A histidine on one of the target's helices stands out at this site, where all three CDR loops of the starting nanobody meet it. The target is an AlpA family phage regulatory protein from Sphingomonadaceae. Every structure and outcome here is computed, and none has been tested experimentally.

Target sequence: MDESKEQFLRLRAVIAKTGKPKASIYRDIHLGTFPAPEKIGARAVAWRLSRILRWMQAPSAYQDD

Starting nanobody: QVQLVESGGGLVQAGGSLRLSCAASGRFSSLYEVGWFRQAPGKEREIVGAIMLIFDYPYYADSVRGRVTISRDYAQNTVYLQMNSLKPEDTAVYYCAADTRRYFGSVGSPEKYAYWGQGTQVTVSS

In silico complex, binder last:
Amino acid sequence: MDESKEQFLRLRAVIAKTGKPKASIYRDIHLGTFPAPEKIGARAVAWRLSRILRWMQAPSAYQDD
Amino acid sequence: QVQLVESGGGLVQAGGSLRLSCAASGRFSSLYEVGWFRQAPGKEREIVGAIMLIFDYPYYADSVRGRVTISRDYAQNTVYLQMNSLKPEDTAVYYCAADTRRYFGSVGSPEKYAYWGQGTQVTVSS
């Protein structure tokens, strides 16, 4: 993905884009099968769109690195 | 830098309860996840549970599921491990550990955590 099209997605947008419910997102972060978010503030996190798109390429085979 | 200090360990009878505390000094707001690990004599260090601080979302290892609760207190910069129905097999040194990285590794992997406390002994007598 072109870096000029990169964006941060908050949890609600990640749920909408992936169809994954919140509990599944948190569980799969702990298992390493869904991208972990980045801290963007003292109490705020977000996901880079590019990481979500990478997961969407092969959801059942994704391994977070 | 963050320094972690465990407290609340001690001797307890089987079936009893104990609450461990992990007090963080320095930049508590920079922590992403706090994990509790334990190491019994002759065994490798193993995950007990962890909490993603921003989400208030815990993880528990299968070996302790249903018997422990992890919680956080931002006002006191502290994470708690409440342990119930303790068994002699729970005897170990318990460590808290913190991850400040942008990306999570596996929750159960000690390498994910950059900061470690010195540990507190928990001994469960029969």

Numbering is sequential along each chain, with no antibody scheme. The histidine is target H30, touched by binder E33, M52, Y57, Y59 and V107. Nearby, CDR2 covers target Y26, I29, P37 and V45, while CDR1 reaches target K39. All substitutions are in the binder, and each design is compared with the parent sequence, the best so far.

## Design 1

Q: What does M52→I do in CDR2?

A: It is computed to be strongly unfavorable. M52 rests against target Y26, I29 and H30, whereas the variant has no reliable placement. A branched side chain may fit less easily than flexible methionine in these surroundings.

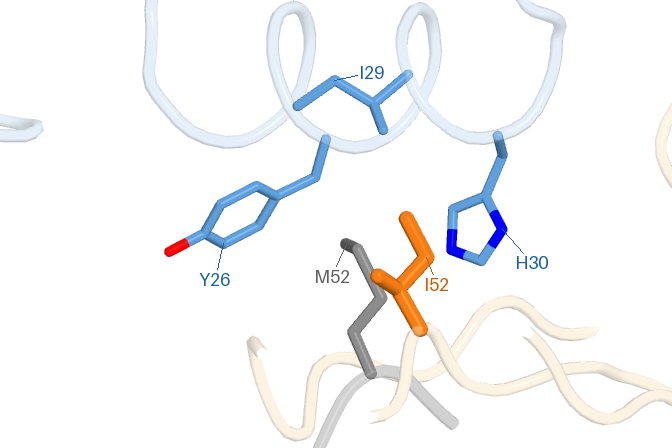
M52→I, with the old side chain gray, the new one orange, and target Y26, I29 and H30 blue. These views use one predicted model apiece and draw its polar contacts as dashes; a bond that most other predictions lack is treated as absent in the text.

## Design 2

Q: How do Y57→W in CDR2 and F104→L in CDR3 fare?

A: The pair is computed to be about neutral and is not kept. W57 hydrogen-bonds to target Y26 and reaches I29, P37 and W47. However, the binder shifts, its M52 and F55 leave target Y26, and position 104 loses target A36. Gains and losses may cancel.

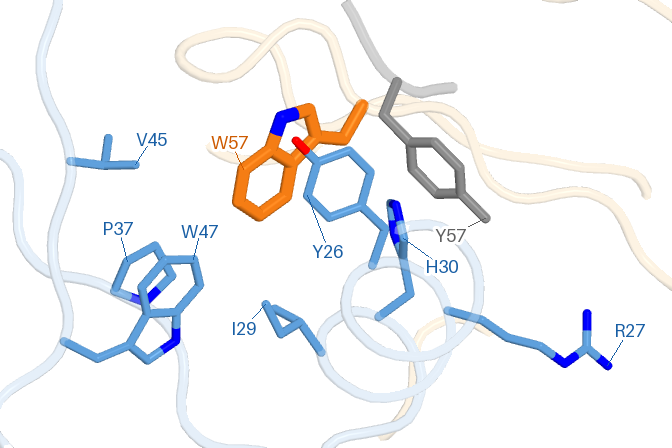
Y57→W among target Y26, I29, H30, P37 and W47.

## Design 3

Q: What about Y32→N in CDR1 with Y103→R in CDR3?

A: This is computed to be unfavorable, leaving the binding position uncertain. Binder Y32 lies against target P37 and K39, while Y103 has no regular partner. Losing the Y32 ring may matter, but neither substitution is isolated.

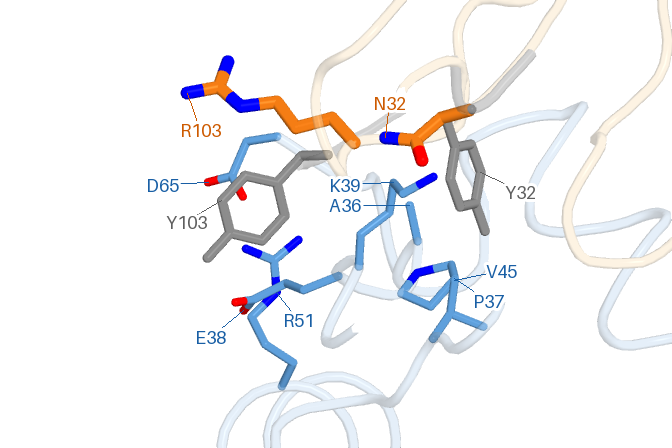
Y32→N and Y103→R, overlaid on the parent pose near target P37, K39 and R51.

## Design 4

Q: What if Y32→V accompanies R102→E, F104→Y and V107→S in CDR3?

A: The set is computed to be unfavorable. In the parent sequence, Y32 touches target P37 and K39, F104 touches A36, and V107 touches H30. Without a dependable new pose, the cause stays unclear.

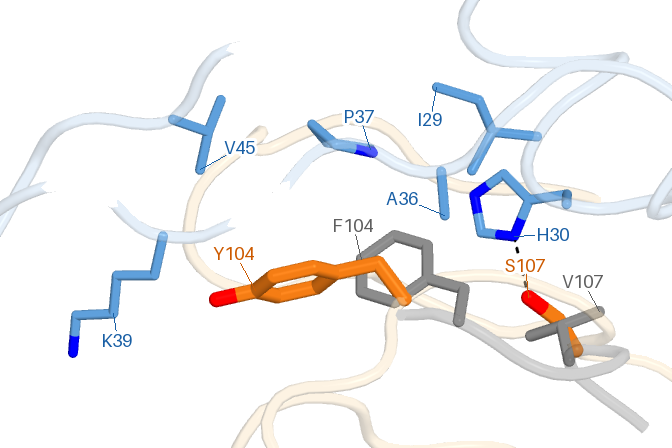
F104→Y and V107→S near target H30, A36 and P37.

## Design 5

Q: How does S29→A in CDR1 combine with R102→S, Y103→R and V107→P?

A: The computed outcome is unfavorable, with no settled pose. Binder V107 makes a backbone-to-backbone hydrogen bond with target H30. Proline lacks an amide hydrogen and could disturb that pairing, though the other substitutions may contribute.

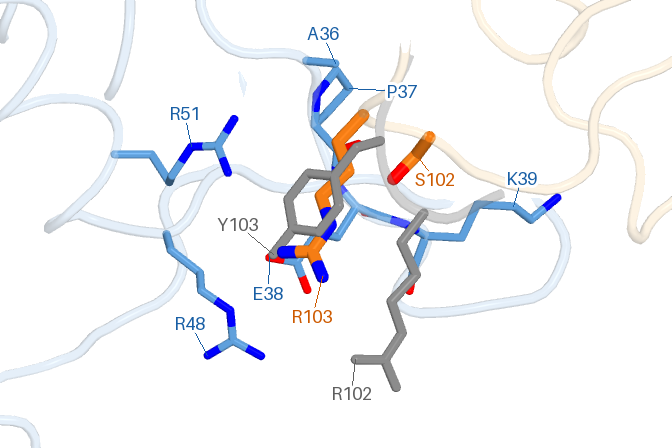
R102→S and Y103→R, overlaid on the parent pose near target E38, R48 and R51.

## Design 6

Q: What follows from L31→F in CDR1 plus Y103→F?

A: The computed effect is roughly neutral, and the parent sequence stays. Binder L31 only grazes target K39, whereas F31 makes a backbone hydrogen bond to it, apparently to little effect. Neither ring at binder position 103 finds a lasting partner.

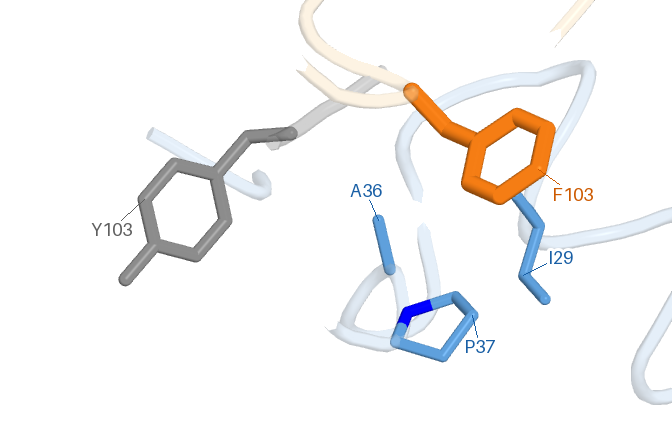
Y103→F near target I29, A36 and P37, with the old binder overlaid on the new pose.

## Design 7

Q: What happens with Y32→F, P58→T, Y103→M and V107→I, spread across the loops?

A: Together they are computed to be unfavorable. Originally Y32 meets target P37 and K39, while V107 and, faintly, P58 meet target H30. The variant cannot be placed reliably, so contacts do not explain the loss.

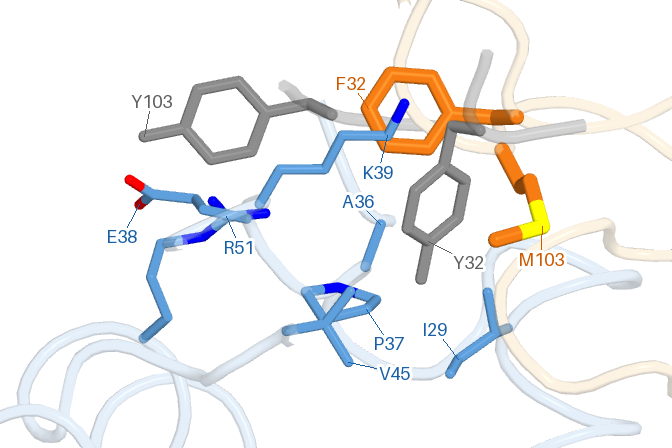
Y32→F and Y103→M near target A36, P37 and K39.

## Design 8

Q: What does V107→T do alone?

A: It is computed to be unfavorable. Valine presses against target H30, and although threonine has a similar shape, the pose becomes uncertain. Its hydroxyl may lack a well-placed partner in this setting.

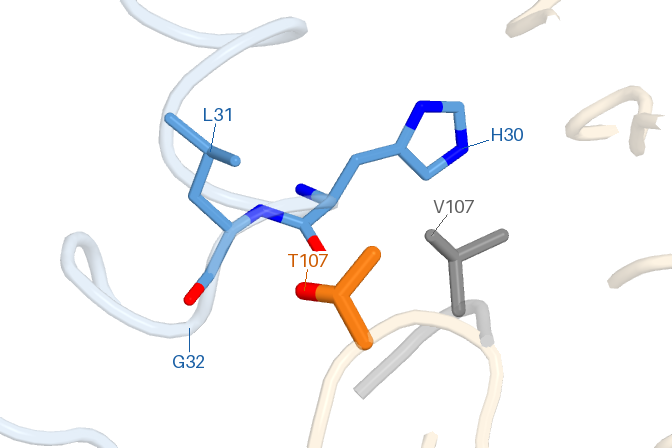
V107→T, overlaid on the parent pose beside target H30, L31 and G32.

## Design 9

Q: What if M52→I and V107→T come together, with E33→A in CDR1 and G108→H in CDR3?

A: The combination is computed to be favorable and becomes the parent sequence. A33 gives up glutamate's hydrogen bond to target H30, while T107 keeps the backbone pairing and adds hydrogen bonding to that histidine. I52 sits against target I29 and H30, and H108 reaches target L31.

The pose shifts: binder S29 releases target K39, but I54 gains target P37, Y103 gains D64, and Y57 gains a backbone hydrogen bond to H30. Two substitutions that lose separately thus belong to an improved design. Perhaps removing glutamate frees H30 for threonine, though no variant isolates this.

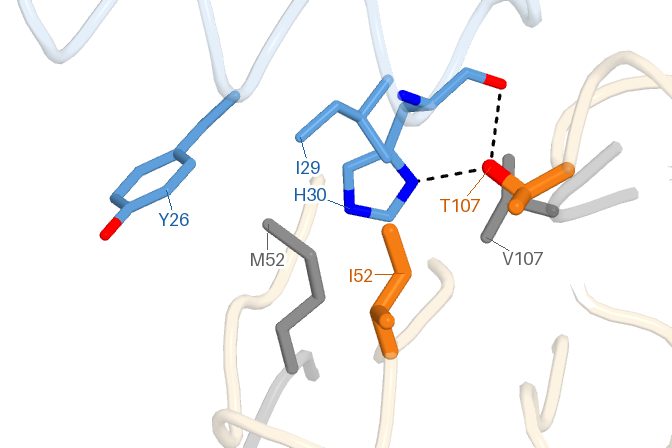
M52→I and V107→T beside target Y26, I29 and H30.

## Design 10

Q: How do Y59→L in CDR2 and R102→K in CDR3 compare?

A: They are computed to be favorable, and both carry forward. L59 retains contact with target H30 and adds R27. K102 trades arginine's contact with target E38 for A36 and a hydrogen bond to the P37 backbone. These gains seem to outweigh the loss of T107's additional bond to the H30 backbone.

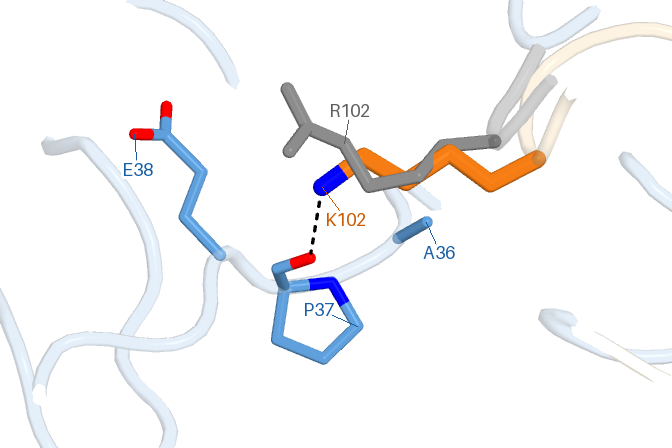
R102→K beside target A36, P37 and E38.

## Design 11

Q: What if L59→Y, K102→R and T107→V restore starting residues, alongside Y103→K?

A: The computed result is strongly unfavorable. The binder shifts, Y59 misses target R27, and V107 keeps the backbone pairing with H30 but has no hydroxyl to offer it. Position 102 loses target A36 and P37, and position 103 loses R51, D64 and D65. Any of these losses could contribute.

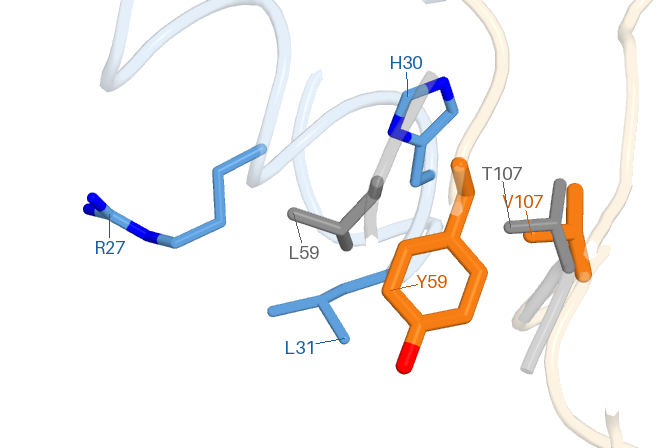
T107→V and L59→Y near target R27, H30 and L31.

## Design 12

Q: What is the effect of I52→R?

A: Arginine is computed to be highly unfavorable. I52 nestles against target I29 and H30, and its replacement leaves no credible pose. A long, charged side chain probably suits this close packing poorly.

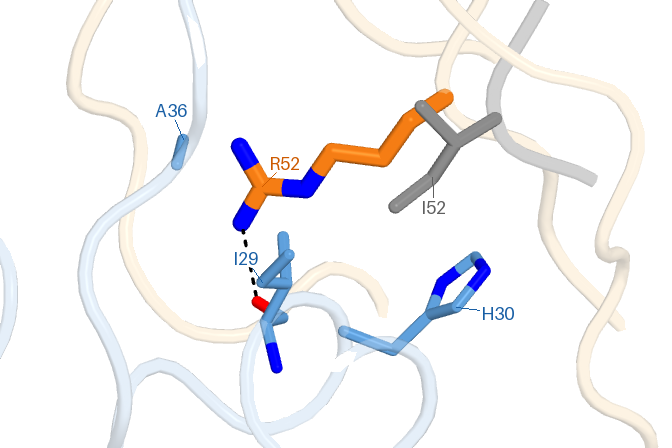
I52→R near target I29, H30 and A36.

## Design 13

Q: What does Y57→S change?

A: It is computed to be essentially neutral, so tyrosine stays. Serine loses the ring's contact with target Y26 but preserves the backbone hydrogen bond to H30. The backbone may therefore matter more here than the ring.

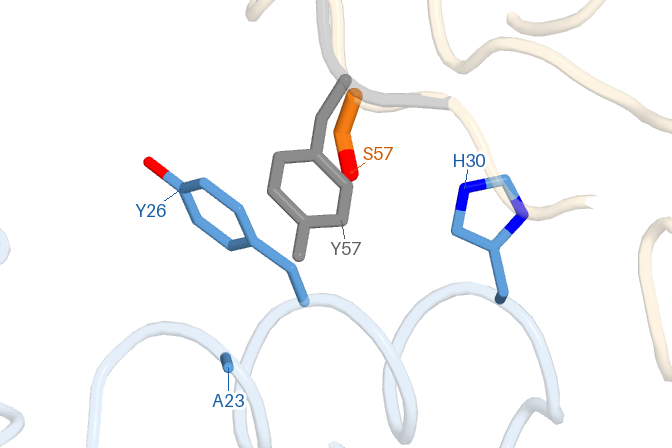
Y57→S near target A23, Y26 and H30.

## Design 14

Q: How does A50→L in CDR2 turn out?

A: It is computed to be very unfavorable, with no trustworthy placement. Alanine only brushes target H30, but light contact need not mean spare room. Leucine may crowd the histidine or the binder's own loops.

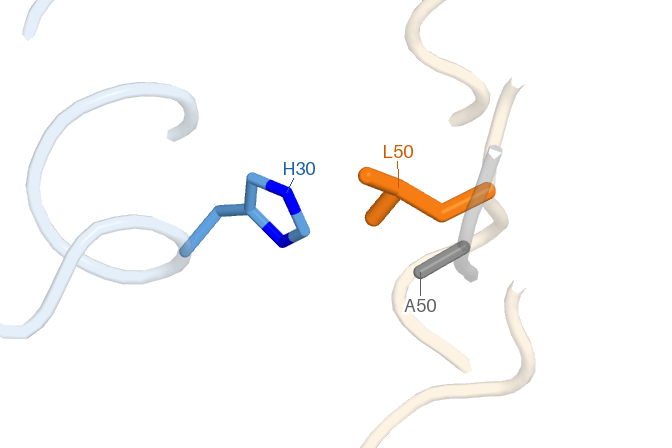
A50→L beside target H30.

## Design 15

Q: What about A50→H and I54→V with K102→Y and Y103→R?

A: This design is computed to be strongly unfavorable, and its pose is unresolved. Position 50 again grows beside target H30. The other substitutions alter side chains touching target P37, V45, A36 and D64, so crowding is only one possible cause.

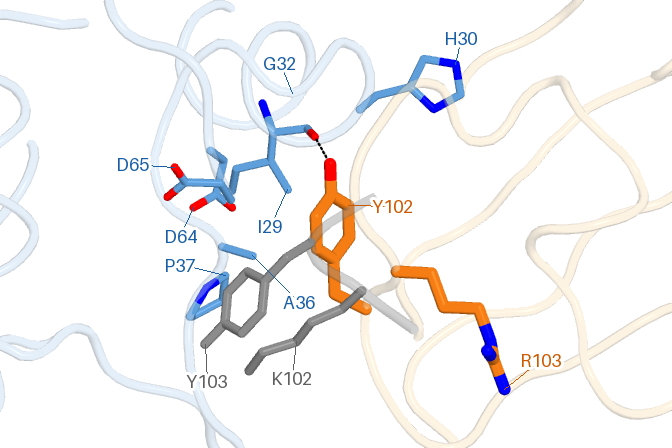
K102→Y and Y103→R near target A36, P37, D64 and D65.

## Design 16

Q: What comes of I51→L, Y57→L, P58→S and L59→P, all in CDR2?

A: The outcome is computed to be highly unfavorable. In the parent sequence, Y57 and L59 line target Y26, R27 and H30, while I51 and P58 skim H30. Moving the proline may distort this stretch, but no firm pose shows it.

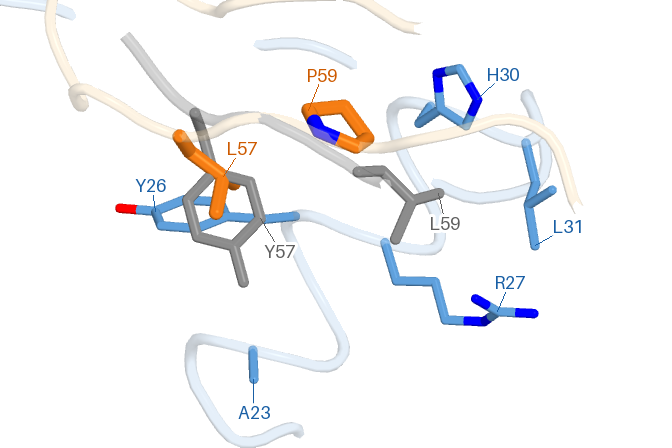
Y57→L and L59→P near target Y26, R27 and H30.

## Design 17

Q: How do I52→R and L53→F fare with K102→R and S106→G?

A: They are computed to be very unfavorable, giving no dependable complex. Arginine at 52 already fares badly alone and may suffice. Disturbing K102 at target A36 and P37, or S106 at target L31, could add to it.

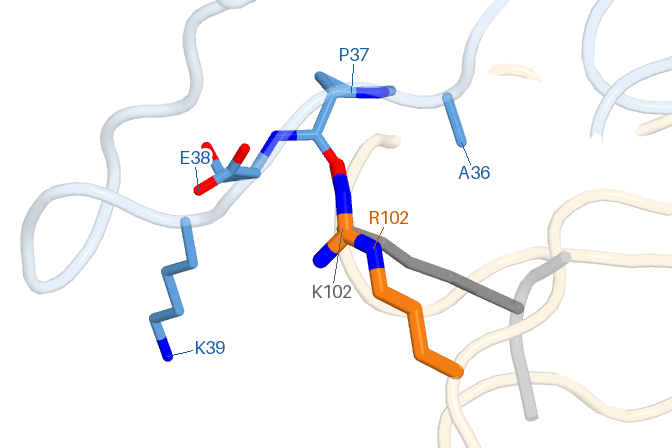
K102→R near target A36, P37, E38 and K39.

## Design 18

Q: What results from A50→L, I54→L, L59→I and Y103→F?

A: The group is computed to be strongly unfavorable, with its placement in doubt. The leucine at 50 repeats design 14. That obscures any effect of the milder substitutions, which face target residues including V45, R27 and D64.

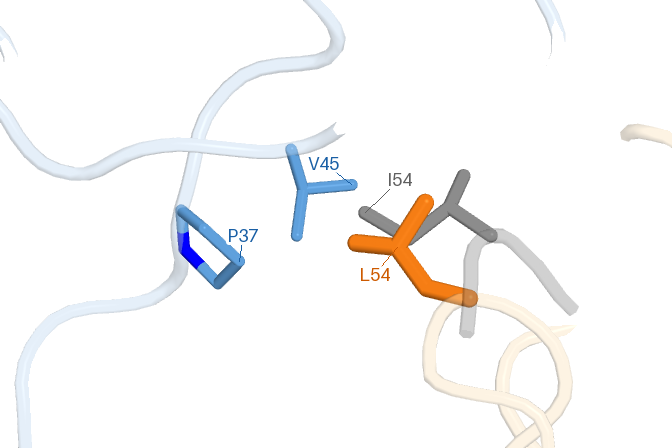
I54→L beside target P37 and V45.

## Design 19

Q: What does F55→I do in CDR2?

A: Isoleucine is computed to be favorable and is kept. F55 touches target Y26, I29 and P37, whereas I55 touches only Y26. The contacts do not explain the gain, although a smaller side chain might let the loop settle better.

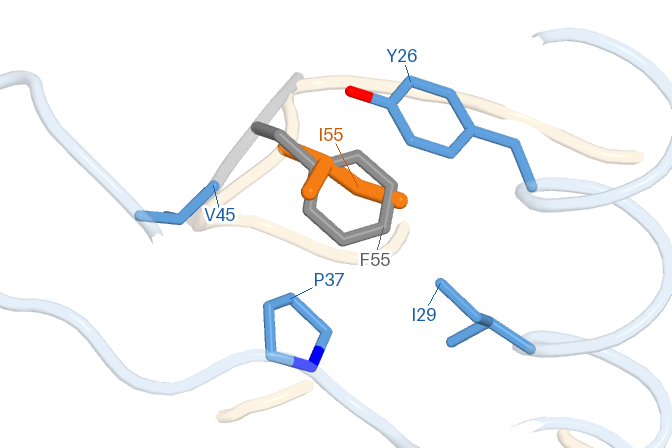
F55→I near target Y26, I29, P37 and V45.

## What the predictions favor

Design 19 is the best overall, computed to be far more favorable than the start, with a confidently modelled interface. It carries E33→A, M52→I, F55→I, Y59→L, R102→K, V107→T and G108→H.

Final sequence: QVQLVESGGGLVQAGGSLRLSCAASGRFSSLYAVGWFRQAPGKEREIVGAIILIIDYPLYADSVRGRVTISRDYAQNTVYLQMNSLKPEDTAVYYCAADTRKYFGSTHSPEKYAYWGQGTQVTVSS

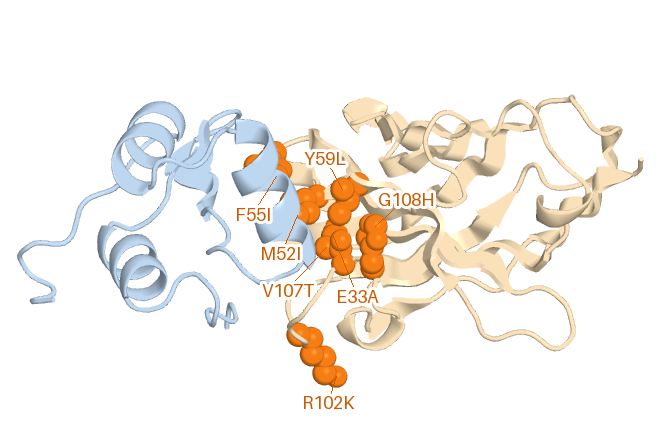
The final complex, with the target pale blue, the binder pale orange and the substituted side chains as orange spheres.

The predictions favor surrounding target H30 with nonpolar packing and hydrogen bonds. Binder T107 offers both its backbone and a small polar side chain, while position 57 contributes a backbone bond and tolerates serine. Aliphatic side chains suit the other CDR2 contacts: I52 against target I29 and H30, I54 against P37 and V45, I55 against Y26, and L59 against R27 and H30. I52 and T107 are favored only as part of the set that includes A33 and H108.

At the edges, binder Y32 meets target A36, S106 meets L31, and F104 meets D65. Binder R101 forms a salt bridge with target D64, though it also lies near the like charge of R51.

The predictions argue against bulk at binder position 50 and arginine at 52, and, less certainly, against proline at 59 or 107. They favor a compact fit around the histidine, with the backbone hydrogen bonds intact.